Tuning an antibody against a RelE/ParE family toxin

The starting design is an antibody Fv set against the helices of a Hyphomicrobiales type II toxin-antitoxin system toxin, from the RelE/ParE family. The structures and binding effects here are model predictions, and experiments might show otherwise.

Target sequence: MKHRLTPKADTDIAGILRSTRKMFGPQQVLAYAKIISDGIDMVASDPNRVNCRVQDDVGAGVKSFHLEHVSARKGSASHQLFFVLKPDEDGQEEVVILSVLHDRMTPRRRLARVLRDEEVELPTASDPRR

Starting design: VH: QVQLTESGPGLVAPSQSLSITCTVSGFLLSSPFDHWVRQPPGKGLEWLVVIFNKSFNLYNSALKSRLSISKDNSKSQVFLKMNSLQTDDTAMYYCARAESFAYWGQGTTLTVSS VL: DIELTQSPATLSVTPGDSVSLSCRASQSVSNNLHWYQQKSHESPRLLIKYASTLESGIPSRFSGSGSGTDFTLSINSVETEDFGMYFCQQDVLSPITFGGGTKLEIK

In silico complex, binder last:
């Protein structure tokens, strides 16, 4: 399945990798970039896999994938992918990576803007625009 | 099958700029690592840059001031620009894909000569 | 930068000989060391990844060993198609670096 990253997801990944360089040195940058890339590919290959969790309290159709499942080793990563399925310009479904968030971040607050930009209905929205 | 094909200008004068394109074709065109590597005639391999997504690039620090990388996922293309070319930039330029360089293009020759 | 020093620079052998090529890193690369073959006028070809894992489609006469700073590529019973250049490469630190190469040539 095709995928794309939102501007927020791109910025999140860049920030994570810059922080990785600062905290753990340049040797870990390539390794963690690989984990993120493999996680995106796993989600794109099967967005309904067991480890893709429904997150409807964040937004309609929102799912998450914890990057620790790339290696199947608990604690191997501290970030989650948040994504939705949307039609592309040709009407084919694509995976949209909304954001990459640390475990300690609150997704509902952090995703509100990107969800609006992608026209995903929020759980508390009461006025759908038509 | 994943295939990589480089295209470039071939011959360029000193002080000018290089633009080369890697076109990727194959089954999986999702966001892997894309690298540029060069090899001067009869010499070893020099890694130049990797791109991972549109927002993160990692350059060889010795060349960082002269290099720019970008990619266009809709066209399955990776672009390299190199400024202020000198004769010692004469080399074969390869694009390579994957963490351990499992996929290589055929290369494109750049000659920098007056 | 991590310097990779390959030795010998040239190795002359007869087909059927078994050989070992050395790669020494200036600091530990753990197992993040990979081996490539490059024949004249060709692109590099991945042989061994992560020090000892044989890439799919590579003949089993190739093997890799080592960790940390000292690595070996072994070719059991060299065949005529094996002559060419061999490079090691590390990707533990930026910049990614290659060794200077070992030329395997016919005696």
């Amino acid at each position: 399945m095709k995928h794309r990253l939102t501007p927020k997801a791109d910025t999140d990944i860049a920030g994570i990798l810059r922080s990785t360089r600062k905290m753990f040195g340049p040797q870990q940058v390539l390794a963690y970039a690989k984990i993120i890339s493999d996680g995106i590919d796993m989600v794109a290959s099967d967005p309904n896999r067991v480890n893709c969790r429904v997150q409807d309290d964040v937004g309609a159709g929102v799912k998450s994938f914890h990057l620790e499942h790339v290696s199947a080793r608990k604690g191997s990563a501290s970030h989650q992918l948040f994504f939705v399925l949307k039609p592309d310009e040709d009407g084919q479904e694509e995976v949209v990576i909304l954001s990459v968030l640390h475990d300690r971040m609150t997704p509902r607050r952090r995703l509100a803007r990107v969800l609006r930009d992608e026209e995903v209905e929020l759980p508390t929205a009461s006025d759908p625009r038509r | 099958q994943v295939q990589l094909t480089e295209s470039g200008p071939g011959l360029v004068a000193p002080s000018q700029s290089l633009s080369i394109t890697c076109t990727v074709s194959g089954f999986l065109l999702s966001s892997p690592f894309d690298h540029w590597v060069r090899q001067p005639p009869g010499k070893g391999l020099e890694w130049l840059v990797v791109i991972f997504n549109k927002s993160f690039n990692l350059y060889n620090s010795a060349l960082k001031s002269r290099l720019s990388i970008s990619k266009d996922n809709s066209k399955s293309q990776v672009f390299l620009k190199m400024n202020s070319l000198q004769t010692d930039d004469t080399a074969m330029y390869y694009c390579a894909r994957a963490e351990s360089f499992a996929y290589w293009g055929q290369g494109t020759t750049l000659t920098v000569s007056s | 930068d991590i310097e990779l020093t390959q030795s010998p620079a040239t190795l002359s052998v007869t087909p059927g000989d078994s050989v070992s090529l050395s790669c020494r890193a200036s600091q530990s690369v753990s197992n993040n060391l990979h081996w490539y073959q490059q024949k004249s006028h060709e692109s590099p070809r991945l042989l061994i990844k992560y020090a000892s894992t044989l890439e799919s489609g590579i003949p089993s006469r190739f093997s890799g060993s080592g960790s940390g700073t000292d690595f070996t590529l072994s070719i059991n019973s060299v065949e005529t198609e094996d002559f060419g250049m061999y490079f090691c490469q590390q990707d533990v630190l930026s910049p990614i670096t290659f060794g200077g190469g070992t030329k395997l040539e016919i005696k």

Numbering runs sequentially along each chain. Binder residues are marked VH or VL, and unmarked residues are the target's.

VH supplies most of the contact. In CDR-H2, VH Phe52 lies against Ile13, Leu17, Ala33 and Ile36, VH Phe56 against Leu17 and Val29, and VH Leu58 against Leu30. In CDR-H1, VH Phe33 covers Ala33 and Lys34. From CDR-L3, VL Leu93 meets Gln27 and VL Ile96 meets Leu30. Each candidate is built on, and compared with, the best design so far, called the reference.

Does the VH p.Phe33Leu candidate lose affinity for the target?

Result: No, predicted affinity is about the same. Leucine keeps Lys34 and trades Ala33 for Ser37, apparently an even exchange between hydrophobic side chains. The reference stays.

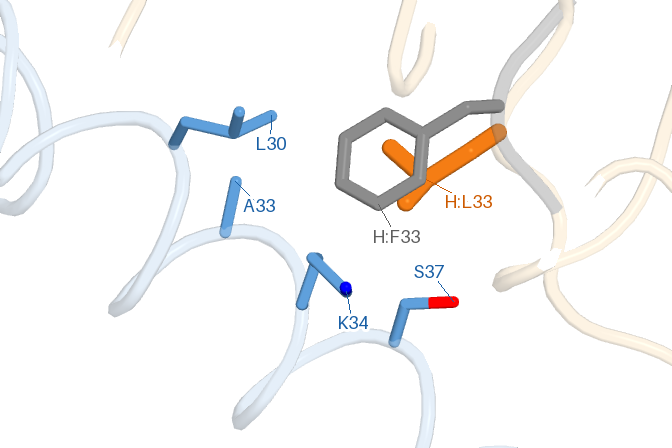
VH p.Phe33Leu beside Ala33, Lys34 and Ser37, with the old side chain gray, the new one orange and target residues blue. Only one of the repeated predictions is pictured each time, with dashes for its possible hydrogen bonds; some don't hold up in repeat predictions, and the text doesn't count them.

Is it fair to say that VH p.Asn53Val outperforms the reference?

Result: Yes, it is predicted to bind better. In CDR-H2, asparagine only grazes Asp10 and Ile13, while valine settles against both and Ala14. A compact nonpolar group plausibly suits this helix face. VH Lys54 gains a backbone hydrogen bond to Asp10, though VL Ile96 leaves Leu30. This becomes the reference.

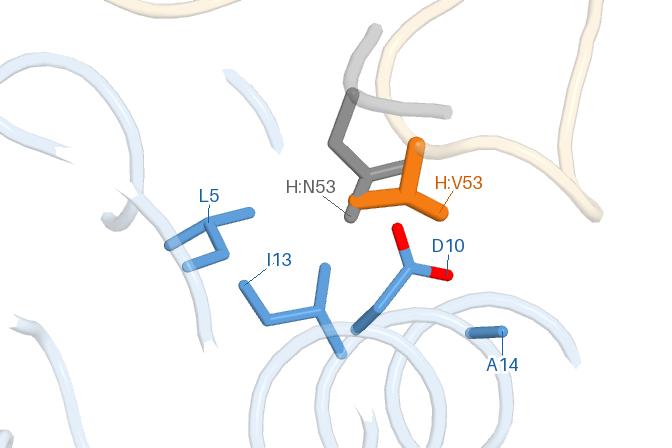
VH p.Asn53Val near Asp10, Ile13 and Ala14.

Imagine changing only VH p.Val53Lys. How would affinity compare?

Result: Predicted affinity is lower. Lysine gives up valine's packing and merely brushes His3, Asp10 and Ile40, while VH Ser55 loses a backbone hydrogen bond to Arg18. A long, charged side chain seems a poor fit despite the nearby aspartate. Valine stays.

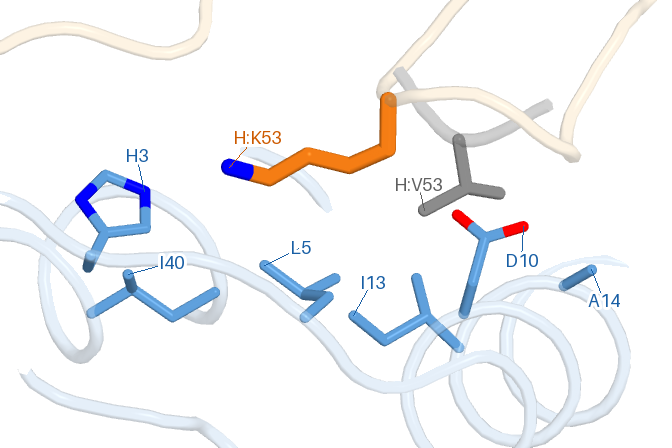
VH p.Val53Lys with His3, Asp10, Ile13, Ala14 and Ile40.

Does VH p.Ser31Asn/p.Pro32Leu/p.Phe33Trp strengthen, weaken or preserve binding?

Result: It strengthens binding, by this estimate. VH Asn31 hydrogen-bonds to His3, replacing serine's contact with Ser37 and backbone bond to Asp41. VH Leu32 rests on Ser37, where proline only skimmed His3. VH Trp33 keeps Ala33, Lys34 and Ser37, reaches Leu30 and hydrogen-bonds to Ser37, as suits a broad ring with a donor nitrogen.

Elsewhere, VL Tyr50 gains a hydrogen bond to Lys34, VL Asp91 loses its salt bridge there, and VH Phe52 leaves Ile13 and Ile36. The credit cannot be divided, and all three substitutions enter the reference.

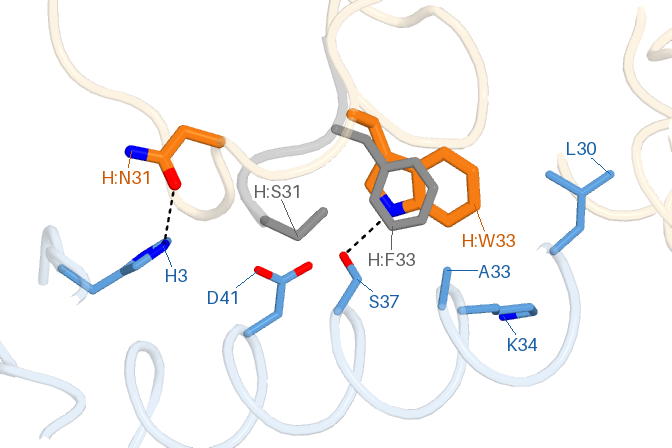
VH p.Ser31Asn/p.Phe33Trp with His3, Leu30, Ala33, Lys34, Ser37 and Asp41.

With VH p.Leu32Pro/p.Lys54Gly and VL p.Val92Lys, would the binder hold on more firmly?

Result: No, far less firmly in the model, which finds no reliable pose. In the reference, VH Leu32 contacts Ser37, VH Lys54 bonds to Asp10 through its backbone, and VL Val92 grazes Gln27 and Leu30. Proline and glycine may reshape their loops, but the cause is unresolved. Nothing is kept.

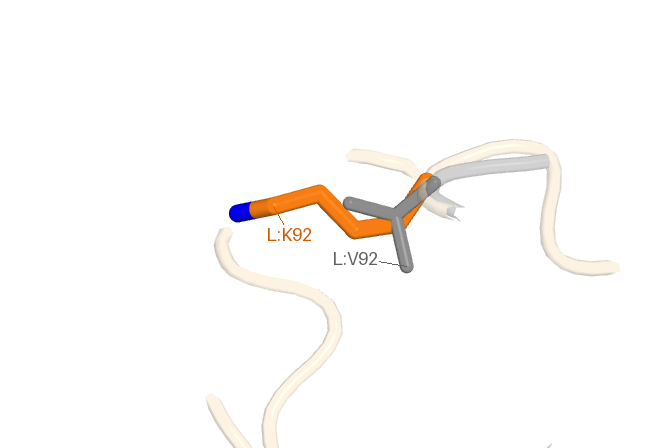
VL p.Val92Lys laid onto the reference pose, with no target residue close enough to draw.

Does VL p.Ser94Ala lose affinity?

Result: Yes, the predicted loss is large, with no trustworthy placement. This CDR-L3 serine hardly meets Leu30, so its contacts do not explain the cost of removing one hydroxyl. Serine stays.

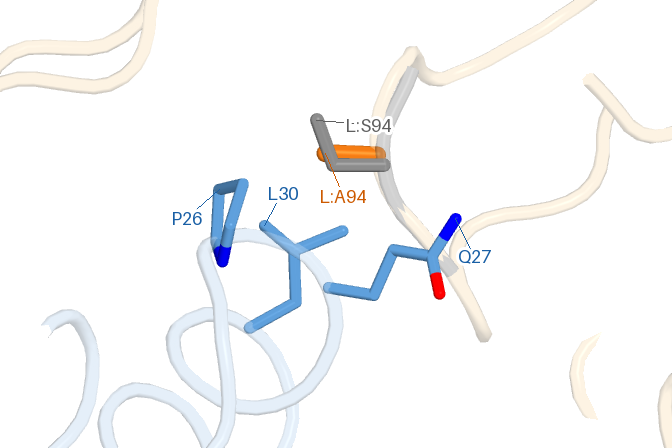
VL p.Ser94Ala laid onto the reference pose near Pro26, Gln27 and Leu30.

Does VH p.Leu28Glu/p.Phe52Thr with VL p.Tyr50Trp outperform the reference?

Result: No, predicted binding is far worse and the pose is uncertain. VH Leu28 only skirts Lys2 and His3, but threonine is probably too small to replace VH Phe52 against Leu17, Val29 and Ala33. Tryptophan also lacks the hydroxyl that VL Tyr50, in CDR-L2, can offer Lys34. No single substitution can be blamed, and none is kept.

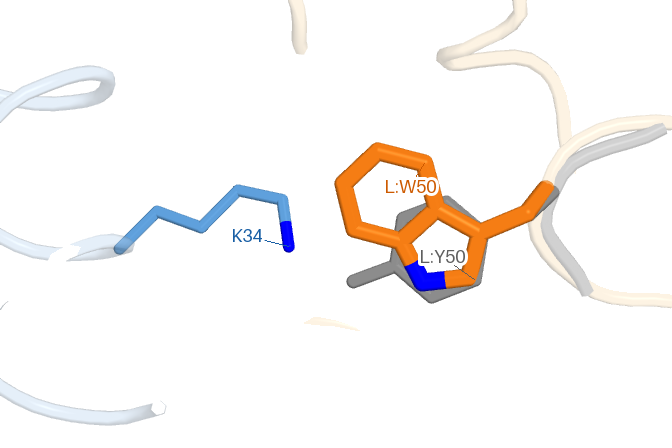
VL p.Tyr50Trp laid onto the reference pose beside Lys34.

Picture the reference with VH p.Leu32Pro/p.Phe56Tyr and VL p.Ser94Gly. How would affinity compare?

Result: It is computed to be lower. VH Pro32 gives up Ser37. VH Tyr56 retains Ala14, Leu17, Arg18 and Val29 but drops Arg21, and VL Gly94 makes only glancing contact. VH Ser55 gains a hydrogen bond to Asp10, while VH Lys64 comes near the similarly charged Arg21. Lost packing and repulsion may both contribute. The reference stands.

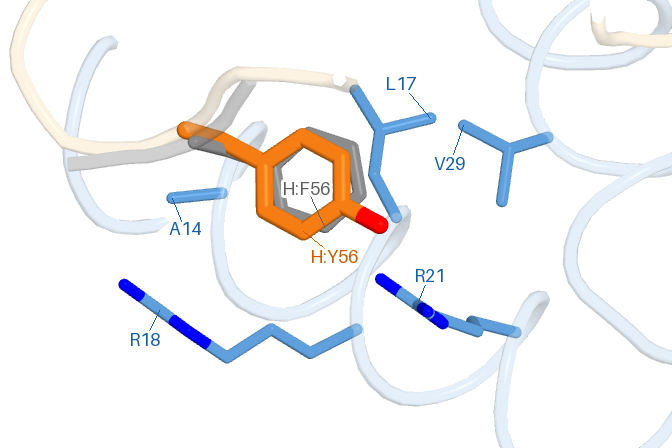
VH p.Phe56Tyr with Ala14, Leu17, Arg18, Arg21 and Val29.

What is the best estimate for VH p.Ser30Leu/p.Glu99Trp with VL p.Ser94Asn?

Result: Predicted binding weakens greatly. VH Leu30 forfeits serine's hydrogen bond to Ser37. In CDR-H3, VH Trp99 lies against Leu30 and Lys34 without glutamate's salt bridge to Lys34, and VL Asn94 still only brushes Leu30. The pose shifts, pulling VH Leu32 off Ser37 and VH Trp33 off Leu30 and Lys34, so the new ring may be displacing useful contacts. The candidate is dropped.

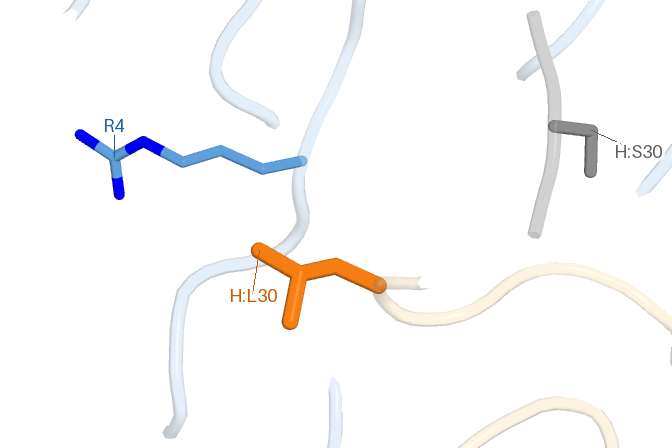
VH p.Ser30Leu near Arg4, with the old binder laid onto the new pose.

Would VH p.Ser30Asp/p.Trp33Leu with VL p.Leu93Met give a firmer hold?

Result: No, the modelled hold is much weaker, with no dependable pose. The substitutions replace both VH side chains that hydrogen-bond to Ser37, along with the VL leucine against Gln27. Leucine matched phenylalanine at VH position 33 earlier, but it lacks tryptophan's reach and donor, which may matter here. The reference is unchanged.

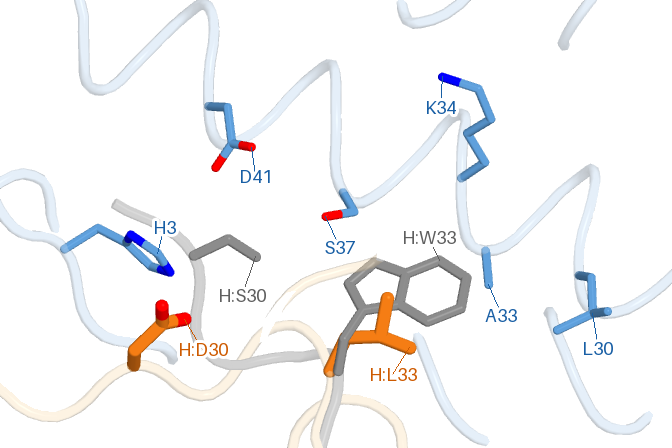
VH p.Ser30Asp/p.Trp33Leu laid onto the reference pose near His3, Leu30, Ser37 and Asp41.

Does VH p.Ser30Arg/p.Phe56Leu with VL p.Asn32Asp lose affinity?

Result: Yes, predicted affinity falls. VH Arg30 trades the Ser37 hydrogen bond for contact with His3, and VH Leu56 keeps only Leu17 from phenylalanine's broad patch. In CDR-L1, VL Asp32 forms a salt bridge with Lys34 where asparagine had no steady contact. VL Asp91 forms one too, but VL Tyr50 leaves Lys34 and VH Ser55 loses its bond to Arg18. The charge pairs apparently cannot repay these losses, and the reference holds.

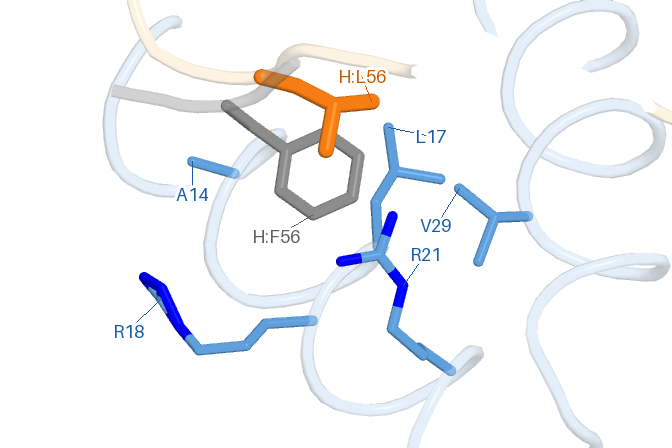
VH p.Phe56Leu with Ala14, Leu17, Arg18, Arg21 and Val29.

Is it correct that VH p.Leu29Ile/p.Trp33Phe/p.Glu99Asp outperforms the reference?

Result: Incorrect; it is predicted to underperform. VH Ile29 loses the backbone hydrogen bond to His3, and VH Phe33 loses Leu30 and the hydrogen bond to Ser37. The shorter VH Asp99 keeps the salt bridge but no longer packs against Lys34, and remains near the negative Asp38. These conservative changes may add up. None is retained.

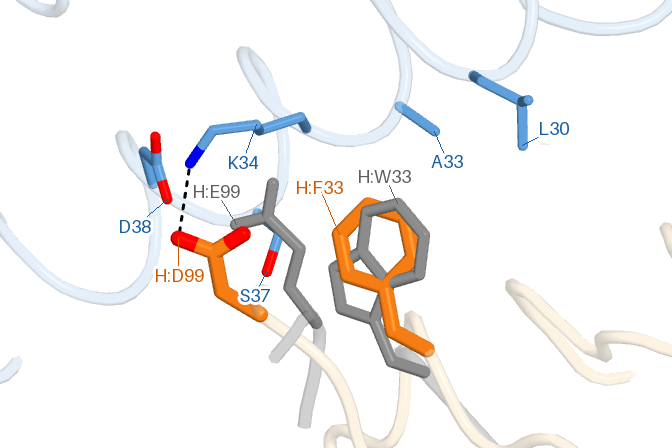
VH p.Trp33Phe/p.Glu99Asp with Leu30, Lys34, Ser37 and Asp38.

Suppose the only differences are VH p.Ser30Thr and VL p.Val92Lys/p.Ser94Ala. How would affinity compare?

Result: Predicted affinity is far lower, and no convincing pose emerges. VH Ser30 bonds to Ser37 in the reference, while both VL positions sit at the fringe near Leu30. VL p.Ser94Ala did similar damage alone and could account for this. The reference stays.

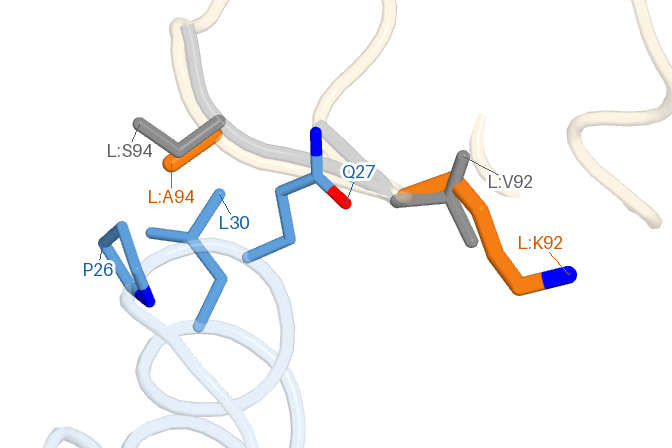
VL p.Val92Lys/p.Ser94Ala laid onto the reference pose near Pro26, Gln27 and Leu30.

Does VH p.Ser30Thr/p.Phe101Met with VL p.Ser94Ala strengthen, weaken or preserve binding?

Result: It weakens binding sharply, by this estimate, again without a reliable pose. Threonine retains a hydroxyl, and VH Phe101 in CDR-H3 has no steady target contact to lose. With VL Ala94 present, neither VH substitution can be judged. All three are discarded.

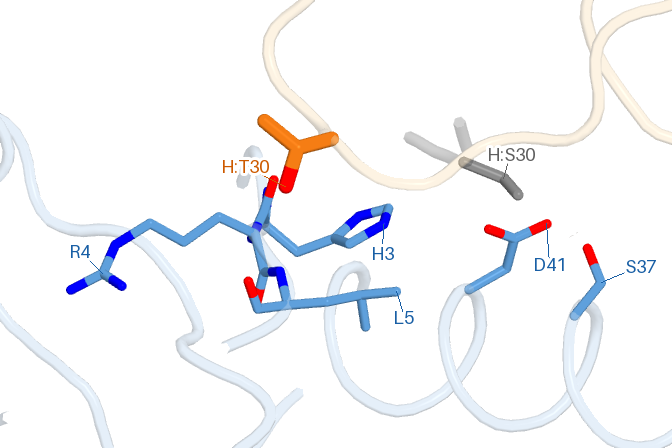
VH p.Ser30Thr laid onto the reference pose near His3, Ser37 and Asp41.

With VH p.Leu29Phe/p.Leu32Phe/p.Leu58Pro, would the binder grip more firmly?

Result: No, the predicted grip is much weaker. VH Phe29 swaps the backbone bond to His3 for packing, and VH Phe32 adds Ile40 to Ser37. VH Pro58 loses Leu30, however, and VL Tyr50 stops packing against Lys34. Proline may also distort the strand flanking CDR-H2, though its effect is not isolated. The reference remains.

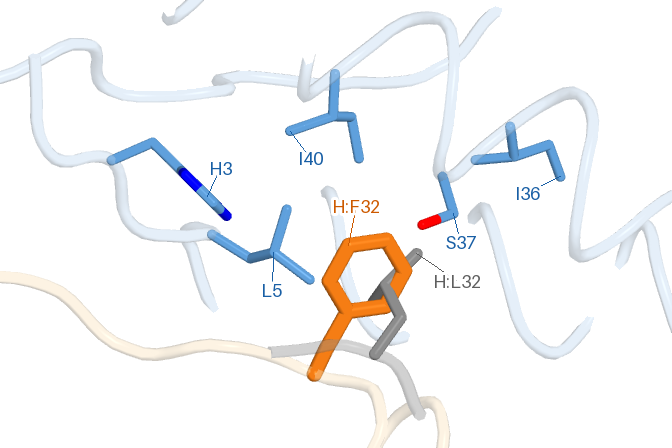
VH p.Leu32Phe with His3, Leu5, Ile36, Ser37 and Ile40.

Does VH p.Val53Gly/p.Glu99Gln/p.Ser100Thr lose affinity?

Result: No, it gains predicted affinity. VH Gly53 surrenders valine's packing and only skims Leu5 and Asp10, but VH Leu32 now reaches Leu5 and VH Phe52 regains Ile13 and Ile36. Glycine may give these neighbors room.

VH Gln99 still lies against Lys34, shedding both the salt bridge and the likely repulsion from Asp38. VL Tyr50 loses its hydrogen bond to Lys34, and VH Thr100, like serine, makes no steady contact. The three substitutions share the credit and enter the reference together.

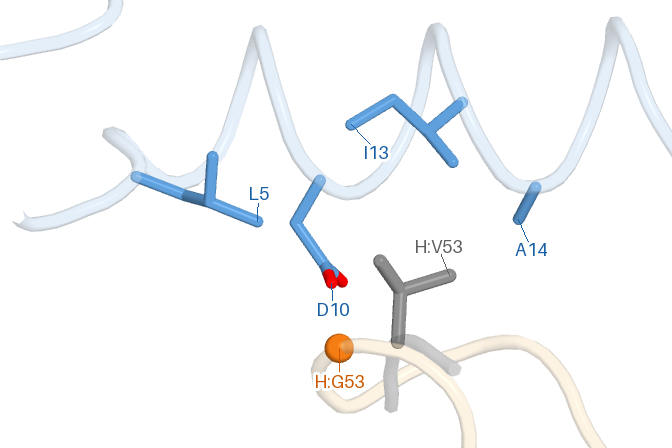
VH p.Val53Gly with Leu5, Asp10, Ile13 and Ala14.

Does VH p.Trp33Tyr/p.Gly53Thr/p.Phe56Tyr outperform the reference?

Result: No, predicted binding is far poorer. VH Tyr33 loses Leu30 and hydrogen-bonds to the Lys34 backbone instead of Ser37, while VH Tyr56 keeps phenylalanine's contacts. VH Thr53 packs against Asp10, Ile13 and Ala14, as valine did. VH Leu32 moves from Leu5 to Ile13 and Ile36, which VH Phe52 leaves for Val29. This rearrangement may be costly, but the contacts do not clearly explain so large a drop. Nothing is kept.

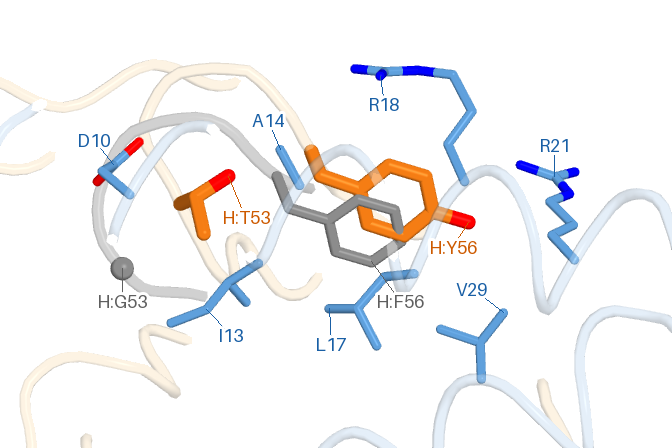
VH p.Gly53Thr/p.Phe56Tyr with Asp10, Ile13, Ala14, Leu17, Arg18 and Val29.

The best design overall carries VH p.Ser31Asn/p.Pro32Leu/p.Phe33Trp/p.Asn53Gly/p.Glu99Gln/p.Ser100Thr, with VL unchanged. It is predicted to bind far better than the start, through a confidently modelled interface.

Final design: VH: QVQLTESGPGLVAPSQSLSITCTVSGFLLSNLWDHWVRQPPGKGLEWLVVIFGKSFNLYNSALKSRLSISKDNSKSQVFLKMNSLQTDDTAMYYCARAQTFAYWGQGTTLTVSS VL: DIELTQSPATLSVTPGDSVSLSCRASQSVSNNLHWYQQKSHESPRLLIKYASTLESGIPSRFSGSGSGTDFTLSINSVETEDFGMYFCQQDVLSPITFGGGTKLEIK

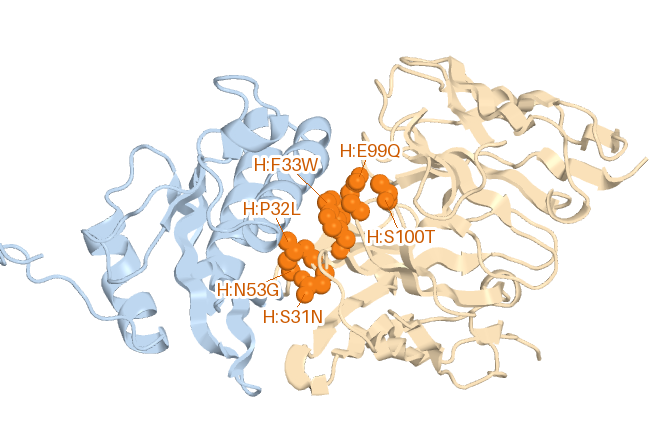
The final complex, with the target pale blue, the binder pale orange and side chains that differ from the start as orange spheres.

The predictions favor hydrophobic coverage of the target's helices: VH Phe52 over Ile13, Leu17, Ala33 and Ile36, VH Phe56 over Ala14, Leu17, Arg18 and Val29, and VH Leu58 over Val29 and Leu30. In CDR-H1, they favor VH Asn31, Leu32 and Trp33 as a set, pairing nonpolar contact with hydrogen bonds to His3 and Ser37. The VH Lys54 and Ser55 backbones add bonds to Asp10.

VH position 53 does best when compact: valine helps alone, and glycine in combination, though threonine appears in a much weaker candidate. Lys34 seems not to need a salt bridge, since neutral VH Gln99 and VL Tyr50 cover it in the best design. The clearest things to avoid are VH Lys53 and VL Ala94, each predicted to hurt alone. Replacing VH Ser30, shrinking the interface aromatics in the improved designs, or introducing proline at VH position 32 or 58 also looks unfavorable, though that evidence comes only from combinations.